A phenylalanine on a surface loop is the landmark of this site, ringed in the starting model by side chains from a 71-residue helical minibinder. The target is a ricin B lectin domain-containing protein from Eurotiales, possibly just one domain of it. Every structure and outcome here was computed rather than measured, so anything said about binding is a prediction.

Target sequence: MSDSDTEYCFTPTHTTIPQEDHDSQSTSLRLSPPLANETFIIRHPQTNLVVTLKNSKLCLHTLEFTDTNCHWRVIEAASGWLGFRNIHSDTYIMHNNSWNNWKFVADVKHHSLWEYFSTRPGPDARHELLVMYNFGFRGMRVGGEEGMELMVAERGERGVAWEFIKVS

Starting binder: METLMELLRRLERYVDEDNYDEMERTIDEILALMFRNGYMVELSEEEEQKYLEVMAKVLEARKRRDEEERQ

Co-folded model of the target and the binder:
Amino acid sequence: MSDSDTEYCFTPTHTTIPQEDHDSQSTSLRLSPPLANETFIIRHPQTNLVVTLKNSKLCLHTLEFTDTNCHWRVIEAASGWLGFRNIHSDTYIMHNNSWNNWKFVADVKHHSLWEYFSTRPGPDARHELLVMYNFGFRGMRVGGEEGMELMVAERGERGVAWEFIKVS
Amino acid sequence: METLMELLRRLERYVDEDNYDEMERTIDEILALMFRNGYMVELSEEEEQKYLEVMAKVLEARKRRDEEERQ
């Protein structure tokens, strides 16, 4: 659960070195916090779909064997905020840069306000992805016609607690 | 030490000047001020309105920069 009975803190330094995770074997669910300078597959815990780029569009899709479009490097900015950079495209996950935009995309190569993330621990070693949005942070939830799109959660709504699987 | 309103006015100036480097530095200063001890400080209505106004301008400036980068 959370590591305290108080509200989760949003600080640039929350990602100081967490305990390492060993590389996962093929059948092992060795989940890790999203560690800076490490690369992860980001997986939905109920459907096992992964966050990926398909034709440069951010979405959920089945895991494809050698495809680096589903590999995300965690970047820590000098300010301490996190970013998620795609190994294939070098673009960062962001919300679509509009006050009324409810969708995540990954089509820019810079890491600033709209690509700043914090994370929040969830149950079972999962983590919510919290994007900077207006005066705070919003989770990442599933949406779209077939549940394949990544949407900004509404104020007060909890997003998905994602599984971060280290790529080795 | 600058207040949040002073920082927002400075950010707005850098946006108007297309000074992207100082724009980004000023954004980080604003976020550092807004998030103390791991919590977002409470903003007045005036501060919220100015923040939204200026960040809308920042968004447009970023779009212009990104379009210039894309050939």

The binder's second helix lay against target Ser112, Leu113 and Tyr116, and the following loop reached Trp81, Met132 and Phe137. That loop and the third helix enclosed the landmark, Phe135, and the helix ran on past target Trp114 to His110. Each round mutated the reference, meaning the best binder so far.

## Round 1

Leu43→Ala/Leu59→Ile was strongly disfavored by the calculation, and no reliable binding mode emerged. Leu43 had rested on target Phe135, and Leu59 on Asn97 and Trp114. Shortening one leucine and moving the other's branch point may have loosened both patches.

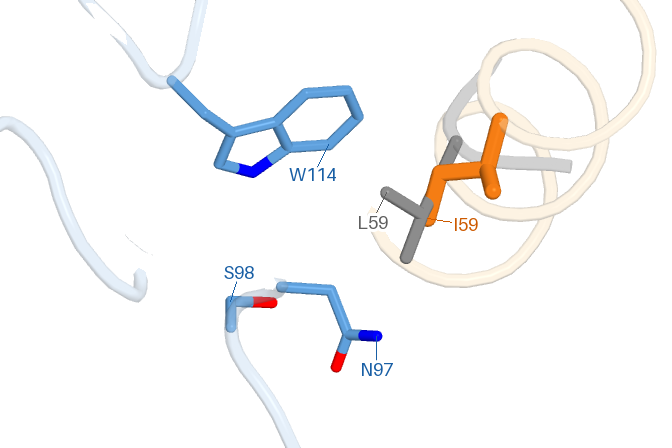
Leu59→Ile near target Asn97, Ser98 and Trp114, with the old side chain gray, the new one orange and target residues blue. Here and below, any dashes link polar atoms that lie close in one sampled model; some don't hold up in repeat predictions, and the text doesn't count them.

## Round 2

The calculation heavily disfavored Gly38→Lys/Met40→Gln, leaving the binder's placement uncertain. Gly38 had made a backbone-to-backbone hydrogen bond with target Phe10, while Met40 lay against Phe135. Polar glutamine is probably a poorer partner for that ring, though lysine could also have disturbed the loop.

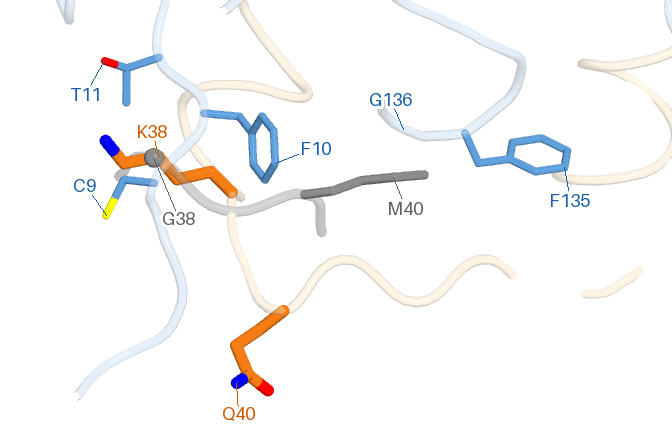
Gly38→Lys/Met40→Gln overlaid on the earlier pose, near target Phe10 and Phe135.

## Round 3

Glu24→Pro/Asp66→Phe was also strongly disfavored, with no dependable pose. Glu24 had hydrogen-bonded to target Ser112, and Asp66 had touched His110. Proline cannot supply that side-chain bond and tends to disrupt helices, while phenylalanine replaces a small charged group with a bulky nonpolar one.

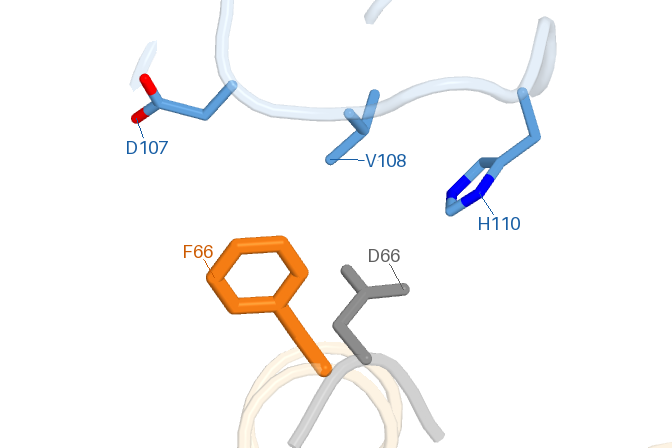
Asp66→Phe beside target Asp107, Val108 and His110.

## Round 4

Tyr39→Val/Glu48→Lys was favored by the calculation and became the reference. Valine gave up the tyrosine's contact with target Cys9, and the bond from Gly38 to target Phe10 disappeared, so both were apparently dispensable. Lys48 stayed against Phe135. A long, positively charged side chain may suit an aromatic ring better than glutamate does, but neither mutation was tested alone.

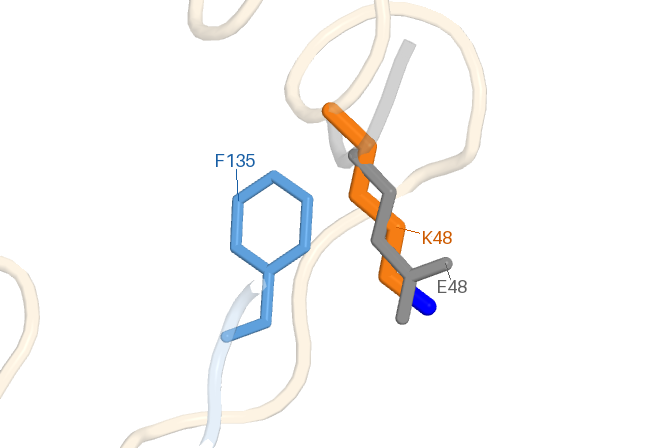
Glu48→Lys beside target Phe135.

## Round 5

The calculation favored Gly38→Gln/Leu59→Trp, and both mutations were carried forward. Gly38 had lacked a steady partner, whereas glutamine lay against target Trp81 and hydrogen-bonded to Ser118. In this reference, Leu59 had touched target Trp99 and Trp114. Tryptophan kept Trp114 and spread across Met94, Asn96 and Asn97, suggesting room for a broad ring. Either change could explain the gain.

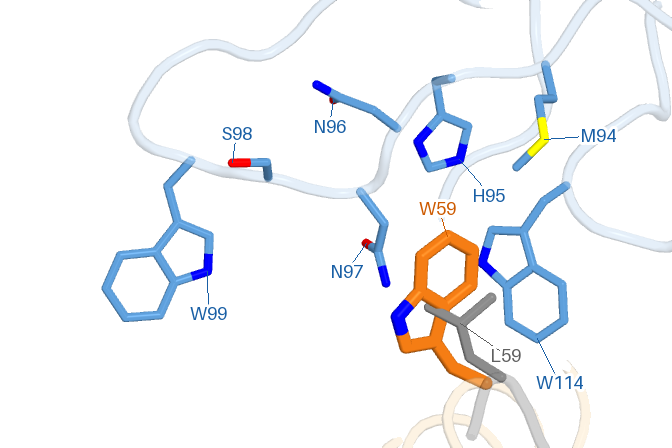
Leu59→Trp among target Met94, Asn96, Asn97, Trp99 and Trp114.

## Round 6

Tyr51→His/Arg62→Tyr was sharply disfavored, and the complex could not be modelled with confidence. Tyr51 had covered target Asn134 and Phe135. Arg62 had lain along His110 and Trp114 and formed a salt bridge with Glu115, a charge pairing that tyrosine cannot reproduce.

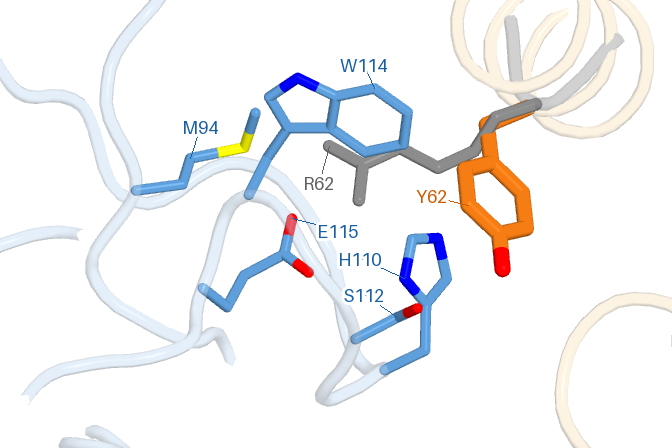
Arg62→Tyr overlaid on the earlier pose, near target His110, Trp114 and Glu115.

## Round 7

For Leu31→Glu/Trp59→Phe, the result was again strongly disfavored, without a trustworthy pose. Leu31 had nestled among target Leu113, Tyr116 and Met132, where burying a carboxylate would probably be costly. Phenylalanine also offered less ring surface at position 59.

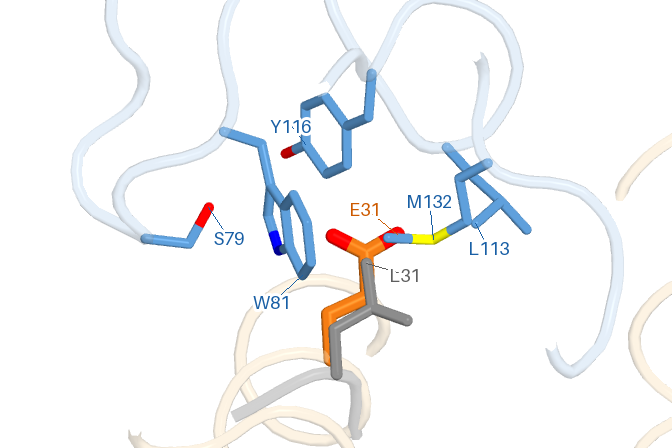
Leu31→Glu overlaid on the earlier pose, near target Leu113, Tyr116 and Met132.

## Round 8

The calculation strongly disfavored Trp59→Met/Asp66→Thr. Methionine retained target Asn97 and Trp114 but lost Met94 and Asn96. Threonine only grazed the area around His110, to which Asp66 had hydrogen-bonded, and binder Arg65 lost its bond to that histidine too. Small packing gains elsewhere evidently did not compensate.

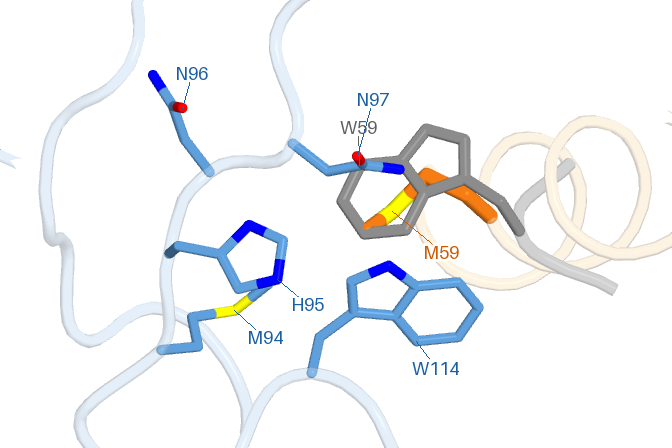
Trp59→Met near target Met94, Asn96, Asn97 and Trp114.

## Round 9

Glu24→Thr/Gln38→Ile was disfavored by a wide margin. The shorter threonine merely brushed target Ser112, losing the hydrogen bond, and isoleucine kept neither of glutamine's contacts with Trp81 and Ser118. Binder Trp59 also slipped off target Asn96 and Asn97, suggesting that the disturbance spread along the interface.

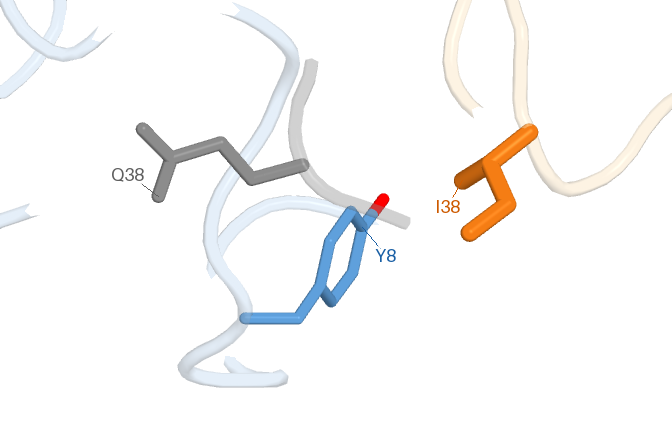
Gln38→Ile near target Tyr8, with the old binder overlaid on the new pose.

## Round 10

Tyr51→Gln/Arg62→Tyr was heavily disfavored and yielded no convincing complex. As in round 6, the arginine that paired with target Glu115 was gone. That shared change is a natural suspect, but both variants also removed the Tyr51 ring from Phe135.

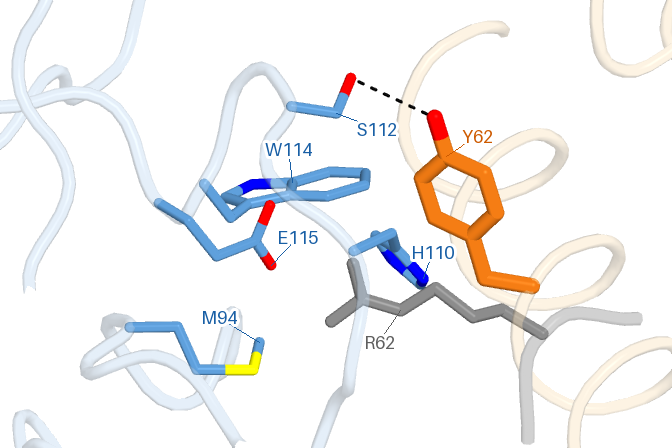
Arg62→Tyr near target His110, Trp114 and Glu115.

## Round 11

The calculation strongly disfavored Gln38→Tyr/Trp59→Val and settled on no clear pose. Valine is probably too short to span target Met94, Asn96, Asn97 and Trp114. Tyrosine may also have fitted poorly where glutamine had met Trp81 and Ser118.

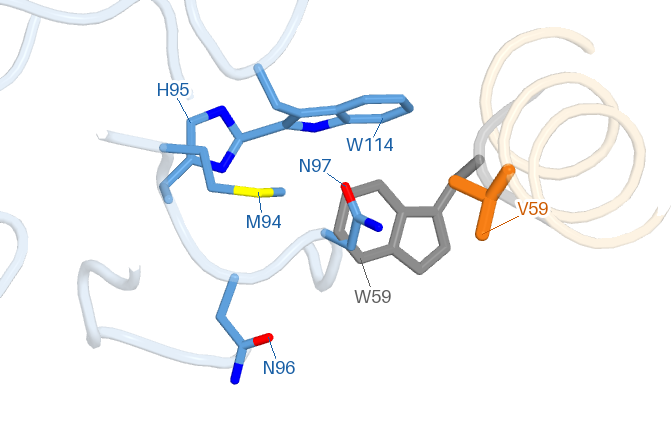
Trp59→Val near target Met94, Asn96, Asn97 and Trp114.

## Round 12

Leu52→Glu/Trp59→Leu came out strongly disfavored, its docking unresolved. Leucine at 59 had supported a pose in earlier references, which casts suspicion on the charge introduced where Leu52 had touched target Asn134 and Phe135. Losing the tryptophan may have added to the penalty.

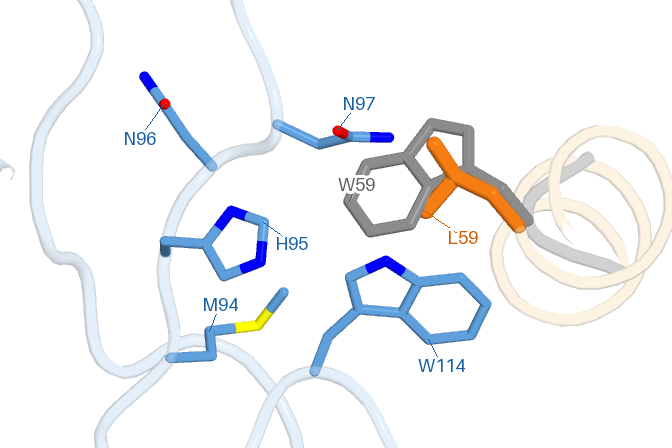
Trp59→Leu overlaid on the earlier pose, near target Met94, Asn96 and Trp114.

## Round 13

Phe35→Trp/Leu52→Trp was greatly disfavored by the calculation. Trp35 kept target Trp81 and Phe137 but traded Met132 for Ser118. Trp52 kept Phe135 and reached Asn97 and Ser98 in place of Asn134. The larger rings may have displaced the binder, since its Gln38, Trp59 and Arg65 each lost contacts.

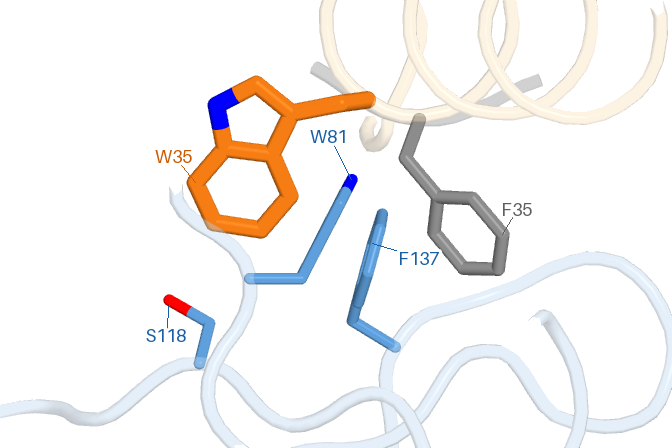
Phe35→Trp near target Trp81, Ser118 and Phe137, with the old binder overlaid on the new pose.

## Round 14

The calculation sharply disfavored Asp28→Asn/Phe35→Tyr. Asn28 preserved the hydrogen bond to target Tyr116. Tyr35, however, left Trp81 and Phe137 and only skimmed Met132 and nearby residues. The added hydroxyl seems the likelier problem in this nonpolar pocket, although the lost charge at 28 could matter.

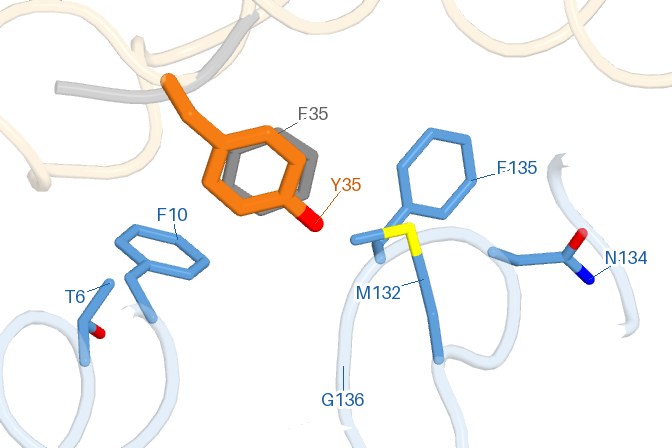
Phe35→Tyr near target Met132, Asn134 and Phe135, with the old binder overlaid on the new pose.

## Round 15

Asp18→Glu/Arg36→Pro was favored and became the reference. Neither loop position held a steady target contact before or after. Elsewhere, binder Asp28 regained packing against target Tyr116, and Leu52 lost Asn134. These contacts do not explain the gain, though proline might stiffen the loop carrying Phe35.

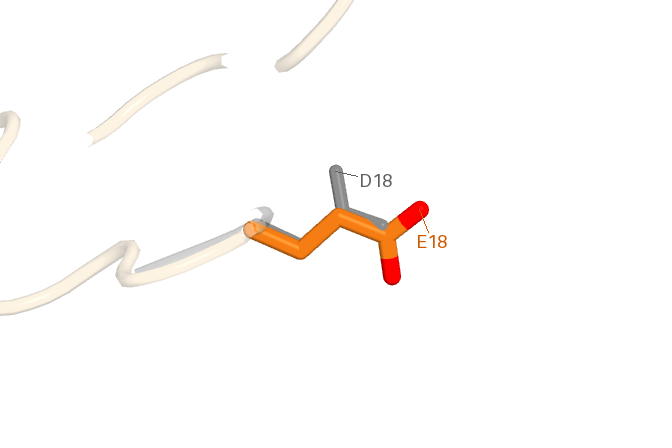
Asp18→Glu, with the old binder overlaid on the new pose and no target residue close enough to draw.

## Round 16

The calculation disfavored Glu24→Asp/Leu52→Ala. Aspartate kept the charge but scarcely reached target Ser112, and the hydrogen bond was lost. Alanine no longer touched Phe135. Both side chains appear to have been too short for their former partners.

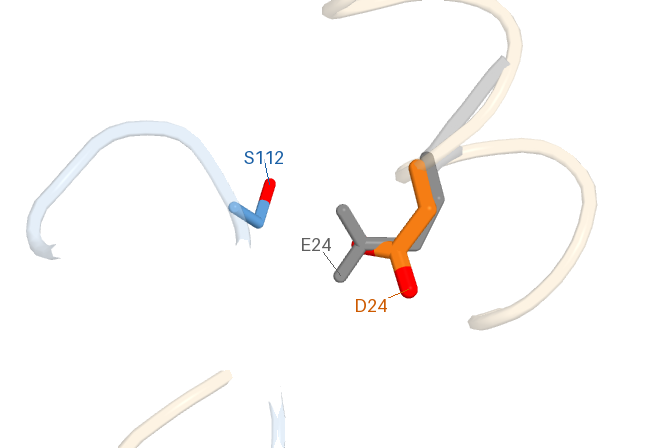
Glu24→Asp beside target Ser112.

## Round 17

Leu31→Gln/Asp66→Ser was strongly disfavored. Glutamine still met target Tyr116 and Met132 but lost Leu113, and its amide probably suited that greasy patch poorly. Serine gave up both the hydrogen bond and the packing with His110, leaving only a faint touch on Asp107.

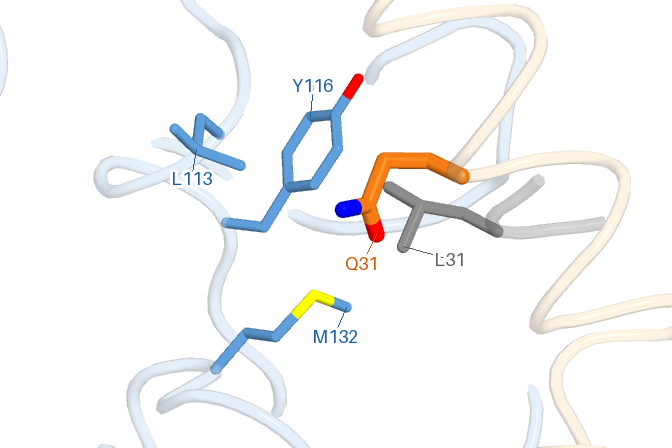
Leu31→Gln among target Leu113, Tyr116 and Met132.

## Round 18

Gln38→Gly/Met40→His was disfavored by the calculation. Gln38 had no steady partner in this reference, and glycine only brushed target Trp81. His40 kept the packing on Phe135 and added a hydrogen bond to its backbone. The contacts leave the decline unexplained, though glycine may have loosened the loop.

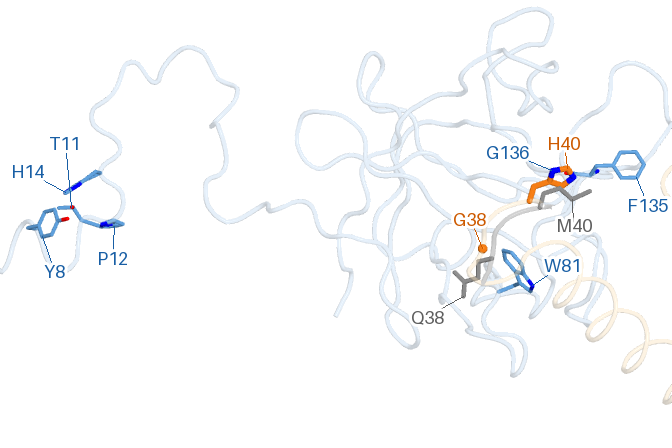
Gln38→Gly/Met40→His near target Trp81, Phe135 and Gly136.

## The resulting binder

The round 15 design was the overall best, strongly favored over the start and with a confidently predicted interface. It carried Asp18→Glu/Arg36→Pro/Gly38→Gln/Tyr39→Val/Glu48→Lys/Leu59→Trp.

Final binder: METLMELLRRLERYVDEENYDEMERTIDEILALMFPNQVMVELSEEEKQKYLEVMAKVWEARKRRDEEERQ

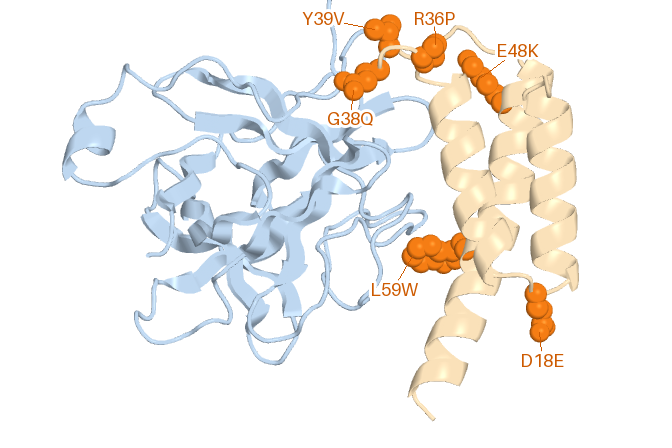
The final complex, with the target pale blue, the binder pale orange and side chains that differ from the start as orange spheres.

## What this target wants

Because mutations came in pairs, preferences at single positions remain inferences. The predictions favor a largely nonpolar collar around target Phe135, built from binder Met34, Met40, Leu43, Lys48, Tyr51 and Leu52. They favor leucine at 31 against target Leu113, Tyr116 and Met132, and phenylalanine at 35 against Trp81, Met132 and Phe137. On the third helix, Met55 covers target Leu113, Val58 covers Trp114, and a broad tryptophan at 59 spans Trp114, Met94, Asn96 and Asn97.

Around this core, the predictions favor polar side chains of the right reach: binder Glu24 to target Ser112, Asp28 to Tyr116, Arg62 to Glu115 and His110, and Arg65 and Asp66 to His110. They argue against polar residues at 31, larger rings at 35, shrinking 24, 43 or 59, replacing Arg62 or Asp66, and making 52 charged, tiny or bulky.